# Binder design notes: a Streptosporangiales DUF732 protein

The target is a DUF732 domain-containing protein from Streptosporangiales, and the sequence used here may be just one domain of it.

Target sequence: MLGATACGSEGGTSASSARPSKSSSAQAPKREAPIETGIPPSPGARARAAYLAALQAIDPEIVHGKPDKAIDRGRNQCTSVKSRPGDRAYLLKTTNIRFTAPGHSQGFGAAKAQRILKAVRAYICPTY

The site combines a loop stretch at I35–I39, helical residues between K69 and R98, and further loop residues such as R84 and T100. The binder is a 66-residue minibinder, which at the outset has no reliable placement on the target.

Starting binder: QSADAEREAILQQMLQDYLEQILGQISERIIEDFLNGFDDDDRRRLRRLYRRIRRIFRRRRLRRFQ

Backbone model:
């Protein structure tokens, strides 16, 4: 009982009811980040995969081998979506500012920026 | 160049919008998190703009608390 139960505080951990969820959550640390900054947390695995696939379909150079940076660019673009959700011209300009790559220092242009912004709104900050 | 000036004006507007969004909770960490979404050239420009704007905000906050 106690000898075997001492390890029962491990794998089993009393039927996994007490403290398991908080520290085991992959994204838990980011939830303790501050306040409402307008920068949403990193998307979960499904939304991340869909976002990156959408960017690849637009132009593979958007990600250019840096998927984490592409996520961060999208998270940051969400701050402009929150500030001016209906100002399409502004959101396209700011998308071109944030989404750059080697050989695309001025962005990917209005047509691709519109598709990038749509992916950001769909997968990174859908509630904004 | 005038293209650079236009880009800087857009960057300044993006920064101003964000500073208003986080008004009252501005900290260096929050600003750096925002800057991490930009390429190095724009990040340097944004830091320069932030220092200028922070000076204006600090003056307004000081007057308001007097």
């Amino acid at each position: 009982m106690l000898g075997a139960t001492a390890c029962g505080s491990e794998g089993g951990t009393s039927a996994s009811s007490a403290r398991p969820s908080k520290s085991s959550s992959a994204q838990a640390p980011k939830r303790e980040a501050p306040i409402e900054t307008g920068i949403p947390p990193s998307p979960g695995a499904r939304a991340r995969a869909a976002y990156l696939a959408a960017l690849q379909a637009i132009d593979p150079e958007i990600v250019h081998g840096k998927p984490d940076k592409a996520i961060d660019r999208g998270r940051n673009q969400c701050t402009s979506v929150k500030s001016r959700p209906g100002d399409r011209a502004y959101l396209l300009k700011t998308t071109n500012i944030r989404f750059t790559a080697p050989g695309h220092s001025q962005g990917f242009g209005a047509a691709k920026a519109q598709r990038i912004l749509k992916a950001v709104r769909a997968y990174i900050c859908p509630t904004y | 160049q005038s293209a650079d000036a236009e880009r800087e004006a857009i960057l300044q507007q993006m920064l101003q919008d964000y500073l208003e969004q986080i008004l009252g909770q501005i900290s260096e960490r929050i600003i750096e998190d925002f800057l991490n979404g930009f390429d190095d050239d724009d990040r340097r420009r944004l830091r320069r703009l932030y220092r200028r704007i922070r000076r204006i905000f600090r003056r307004r906050r000081l007057r308001r608390f007097q």

All structures and binding changes described here are computed, and none is measured in the lab. Each trial makes one swap in the baseline, meaning the best design so far, and is compared with it.

## 1. Y18D

Y18D, in binder helix 1, has a negative predicted effect. Aspartate replaces a large aromatic ring with a short, charged side chain. Neither version docks convincingly, so there are no dependable contacts to explain the drop. The baseline keeps Y18.

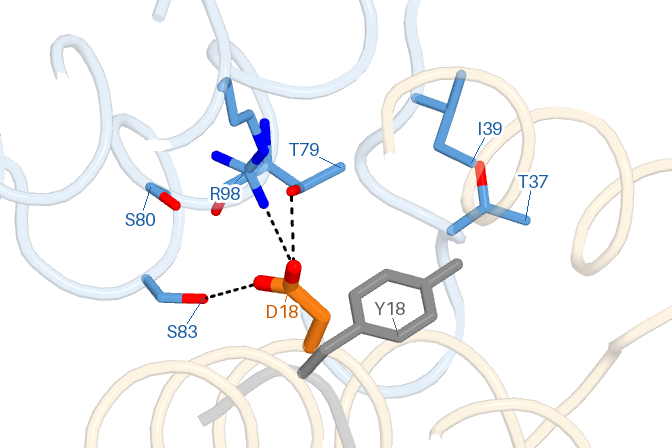
Y18D, with the old side chain in gray, the new one in orange, and target residues T37, I39, T79, S80, S83 and R98 in blue. Here and below, any dashes link polar atoms that lie close in one sampled model; the text goes by what most predictions agree on, which may be fewer bonds.

## 2. D33S

For D33S, in binder helix 2, the predicted effect is neutral. Serine removes a negative charge while keeping the position small and polar. The binder's placement stays uncertain, so the trial says little about this position, and D33 remains.

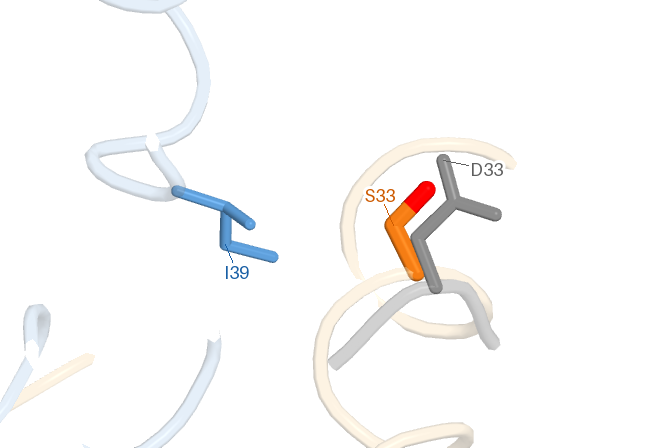
D33S, shown with target residue I39.

## 3. Y18F

The predicted effect of Y18F is positive. Removing only the ring's hydroxyl takes the binder from an uncertain placement to a defined one, with F18 against target T37, I39 and T79. Isoleucine and the threonine methyl groups offer a nonpolar surface, which probably suits a plain ring better than one with a polar tip. F18 enters the baseline.

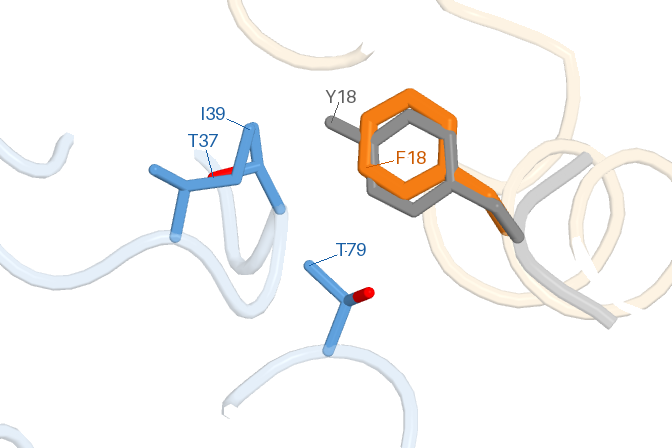
Y18F, shown with target residues T37, I39 and T79.

## 4. R61L

R61L, in a loop near the binder's C-terminus, gives a negative predicted effect. Neither arginine nor leucine makes lasting contact with the target here. Elsewhere, binder F38 loses its packing against target I97, but the contacts do not show how so distant a swap would cause that. R61 stays.

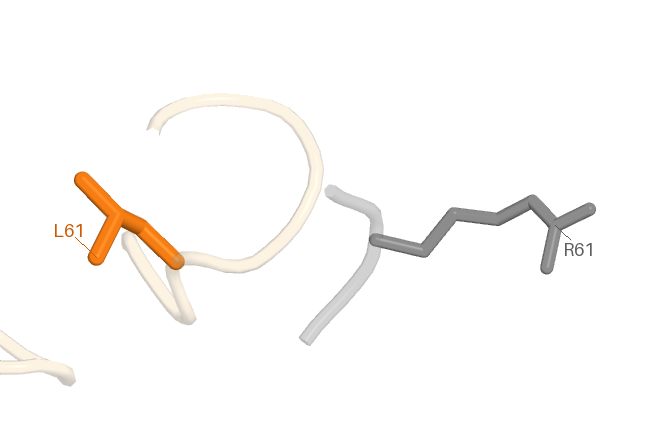
R61L, with the old binder overlaid on the new pose and no target residue near enough to draw.

## 5. Q21H

With Q21H, in binder helix 1, the predicted effect is negative. Glutamine lies against target T37 and K82 and hydrogen-bonds to S83 and the T37 backbone. Histidine keeps the packing, but bonds to the target's E36 backbone instead and loses S83. Its rigid ring may be unable to bridge loop and helix as the flexible amide does. A new salt bridge between binder D33 and target R75 does not make up the difference, and Q21 stays.

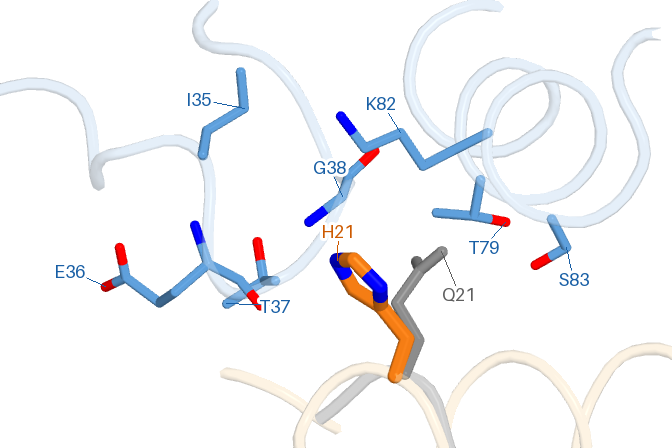
Q21H, shown with target residues I35, E36, T37, G38, T79, K82 and S83.

## 6. M14D

M14D has a strongly negative predicted effect. From binder helix 1, methionine rests against target T94, I97 and R98. With aspartate, the binder no longer settles into a dependable pose. A short carboxylate probably cannot cover this surface and is costly to shield from water. The baseline keeps M14.

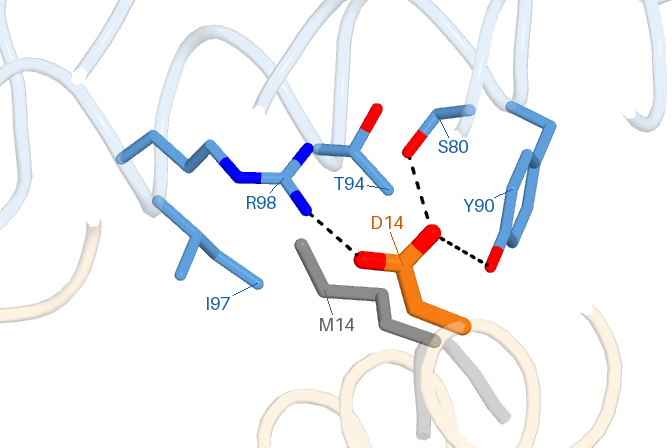
M14D, shown with target residues S80, Y90, T94, I97 and R98.

## 7. M14L

The predicted effect of M14L is negative. Leucine still touches target T94 and R98 but no longer meets I97. Other contacts disappear too: binder D17 and Q21 both lose target S83, and binder F38 loses I97. Being nonpolar is apparently not enough, and methionine's longer, unbranched chain may be what fits. M14 is retained.

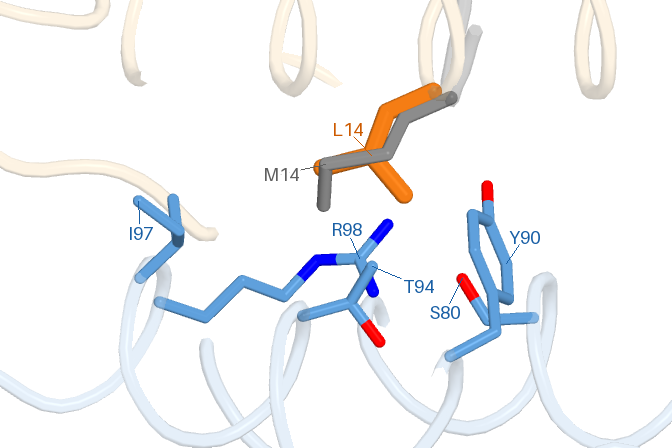
M14L, shown with target residues S80, Y90, T94, I97 and R98.

## 8. F34A

For F34A, in binder helix 2, the predicted effect is strongly negative. The phenylalanine only grazes target I39, N76, T79 and R98, yet trimming it to a methyl group leaves the binder without a reliable placement. Such light contacts do not explain a loss this large. The ring may fill space or support neighboring binder side chains. F34 stays.

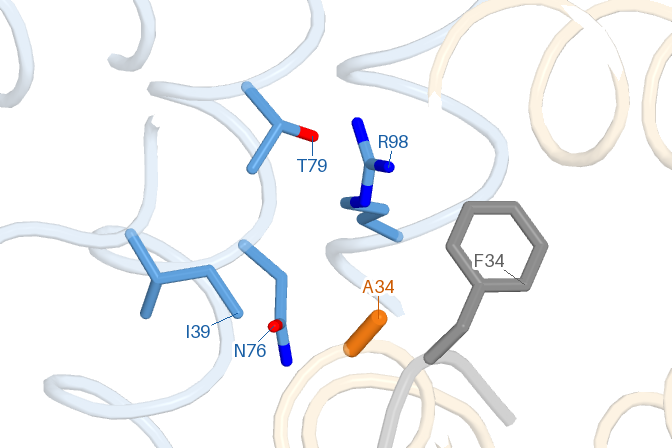
F34A, shown with target residues I39, N76, T79 and R98.

## 9. G37A

G37A, in binder helix 2, yields a positive predicted effect. Glycine only brushes target K69, D72, R73, N76 and R98. Alanine packs against N76, and its backbone hydrogen-bonds to K69. Binder F34 and F38 also settle against N76, with F34 adding a backbone hydrogen bond, although F38 loses target I97. The added methyl plausibly fills a small gap and steadies the helix, since alanine favors helices more than glycine does. A37 joins F18 in the baseline.

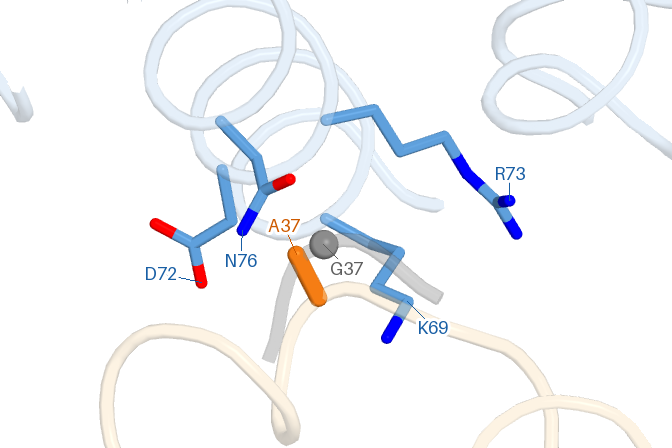
G37A, shown with target residues K69, D72, R73 and N76.

## 10. Q21V

The predicted effect is negative for Q21V. In this baseline, glutamine touches target K82 and hydrogen-bonds to S83. Valine packs against G38, T79 and K82, but its side chain cannot form hydrogen bonds. Binder A37 also loses its bond to target K69, and binder F38 leaves N76. Both histidine and valine give up the S83 bond, which suggests that it matters more than added packing. Q21 remains.

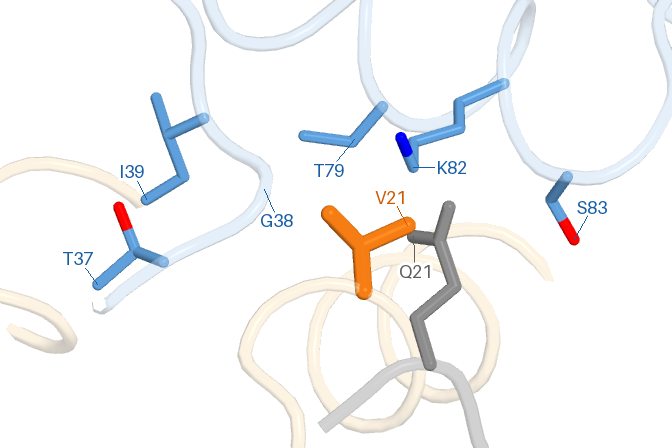
Q21V, shown with target residues T37, G38, I39, T79, K82 and S83.

## 11. F38A

F38A produces a strongly negative predicted effect. In the loop after binder helix 2, the phenylalanine lies against target N76 and R98. With alanine, the pose becomes uncertain. An aromatic face can pack well against amide and guanidinium groups, and a methyl probably leaves too much of that surface uncovered. The baseline keeps F38.

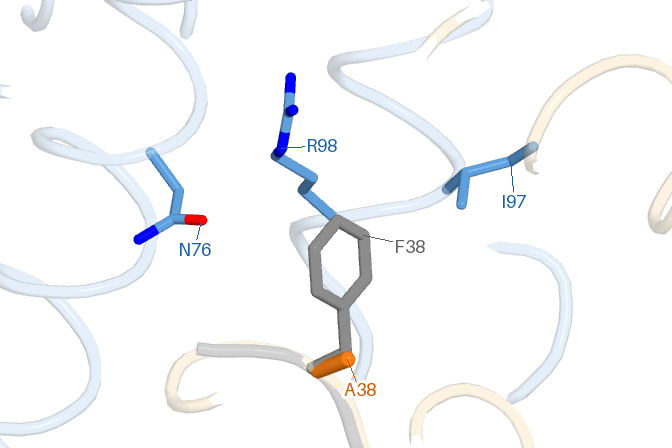
F38A, shown with target residues N76, I97 and R98.

## 12. F18Y

F18Y restores the starting residue, and its predicted effect is negative. Tyrosine still packs against target T37 and T79 and adds a hydrogen bond to the T37 backbone, but it loses I39. Accommodating the hydroxyl may draw the ring away from that nonpolar partner. This agrees with trial 3, and F18 stays.

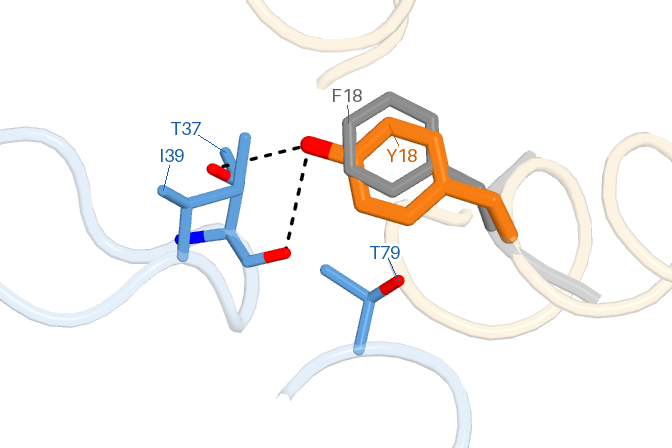
F18Y, shown with target residues T37, I39 and T79.

## 13. Q25N

For Q25N, in the loop between binder helices 1 and 2, the predicted effect is positive. Glutamine has no consistent partner on the target, whereas asparagine, one methylene shorter, rests against target I35. The shorter amide may sit more neatly there or favor a suitable turn in the binder's loop. N25 is carried forward with F18 and A37.

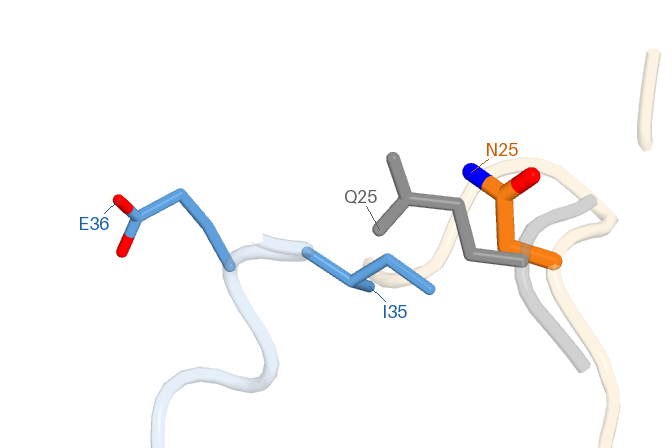
Q25N, shown with target residues I35 and E36.

## 14. D33E

D33E is neutral in its predicted effect. Aspartate makes only glancing contact with target I39 and N76. The longer glutamate packs against I39 and forms a salt bridge with R75, while binder R7 loses its hydrogen bond to the target's I97 backbone. The changes may cancel, or the new bridge may be worth little if it is exposed to water. D33 is kept.

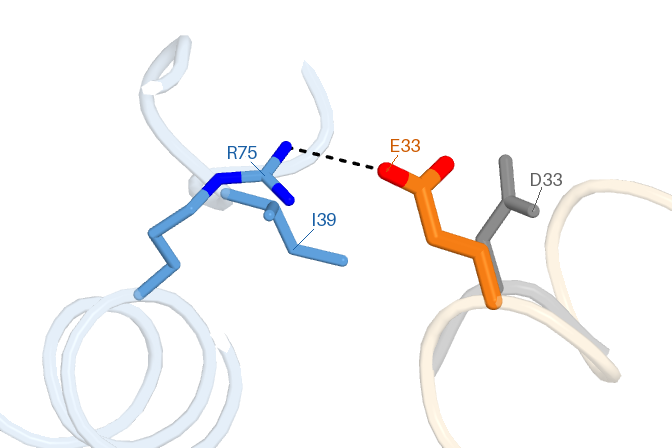
D33E, shown with target residues I39 and R75.

## 15. M14E

The predicted effect of M14E is strongly negative. Methionine packs against target T94, I97 and R98, and its backbone bonds to Y90. Glutamate touches Y90 and T94, hydrogen-bonds to S80 and Y90, and forms a salt bridge with R98, but it loses I97.

Elsewhere, binder D33 gains a backbone bond to target N76 and binder F38 regains I97. Binder R7 and D17 lose their bonds to target I97 and Y90 respectively, and binder F34 stops packing against N76. The new polar contacts probably fail to repay the cost of burying a charge where a nonpolar chain fits. M14 stays.

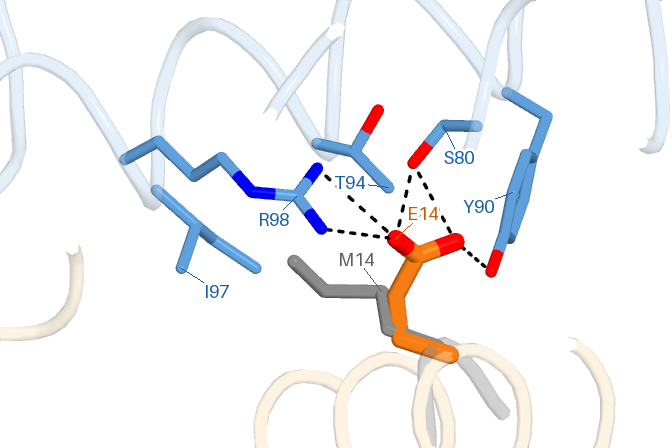
M14E, shown with target residues S80, Y90, T94, I97 and R98.

## 16. I30V

With I30V, in binder helix 2, the predicted effect is neutral. Isoleucine touches target I35 and T37, while the smaller valine reaches only T37. Binder R7 also loses its bond to the target's I97 backbone. Neither lost contact appears essential, but the swap brings no gain and I30 remains.

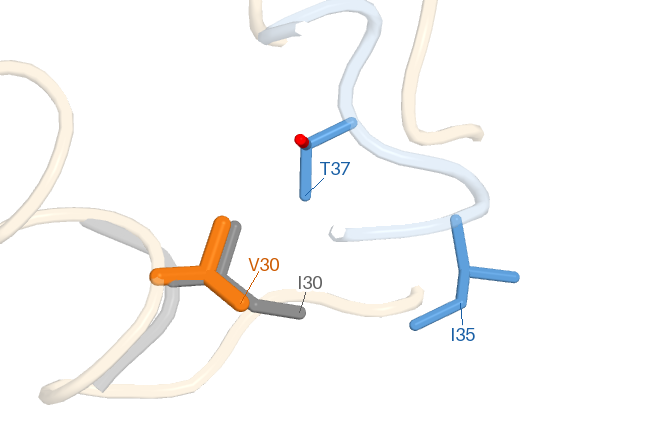
I30V, shown with target residues I35 and T37.

## 17. E6D

E6D, early in binder helix 1, has essentially no predicted effect. Glutamate forms a salt bridge with target K93, whereas the shorter aspartate finds no regular partner. This bridge at the edge of the interface therefore seems to contribute little. The baseline keeps E6.

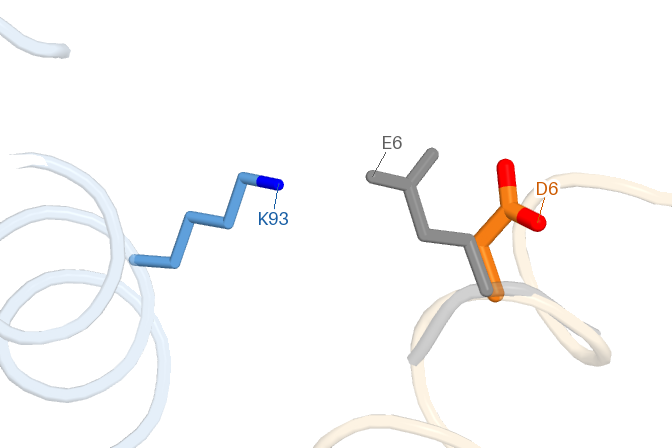
E6D, shown with target residue K93.

## 18. F34M

For F34M, the predicted effect is negative. Phenylalanine packs against target N76 and bonds to it through the backbone, while methionine only skims N76 and R98. Binder Q13 gains a hydrogen bond to target R84, but binder R7 and M14 lose I97 and binder F38 loses N76. Taken with F34A, this suggests that a bulky, rigid ring helps keep the surrounding interface in place. F34 stays.

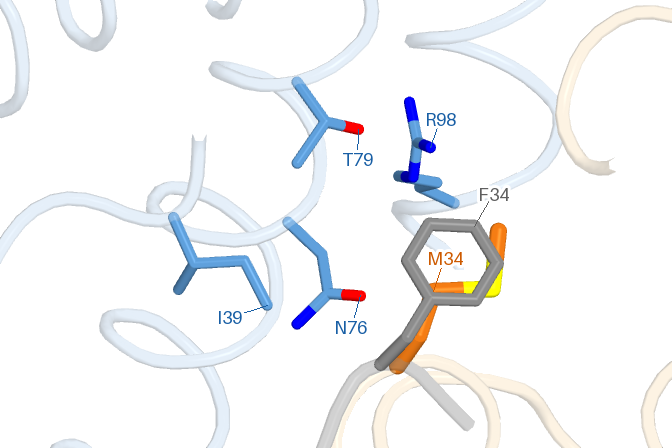
F34M, shown with target residues I39, N76, T79 and R98.

## The final design

The best design comes from trial 13 and carries Y18F+Q25N+G37A. Its predicted binding is far better than that of the starting binder, and its interface is modelled with confidence.

Final binder: QSADAEREAILQQMLQDFLEQILGNISERIIEDFLNAFDDDDRRRLRRLYRRIRRIFRRRRLRRFQ

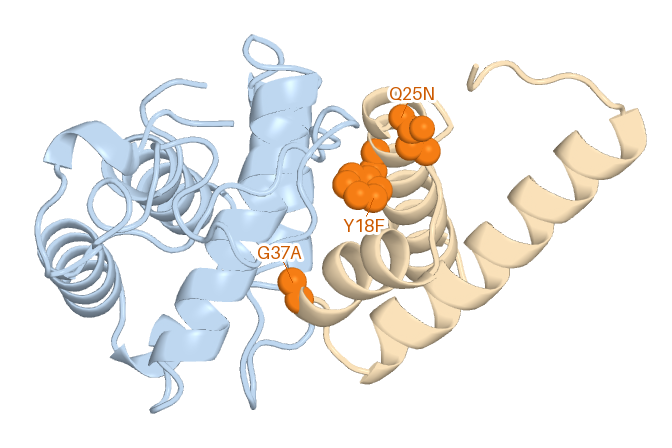
The whole final complex, with the target in pale blue, the binder in pale orange, and side chains that differ from the start as orange spheres.

## What this target wants from a binder

The predictions favor an interface built around binder M14, F18, F34 and F38. Position 14 does best with a long, flexible, nonpolar chain against target T94, I97 and R98. Position 18 prefers a ring without a hydroxyl against T37, I39 and T79. Phenylalanine is favored at both 34 and 38, where it meets target N76 and, from 38, also R98.

Around this core, the predictions favor glutamine at binder position 21 for its bond to target S83, asparagine at 25 beside target I35, and alanine at 37 against target N76. Binder positions 6, 30 and 33 tolerate conservative swaps. Binder D17 and D39 form modelled salt bridges with target R84 and R73 respectively, though no trial tests them directly.

The swaps to avoid, by these predictions, are acidic residues at binder positions 14 and 18, leucine at 14 or 61, tyrosine at 18, histidine or valine at 21, and smaller side chains in place of the rings at 34 and 38. A new hydrogen bond or salt bridge does not improve predicted binding in the trials where it displaces nonpolar packing at 14 or 18.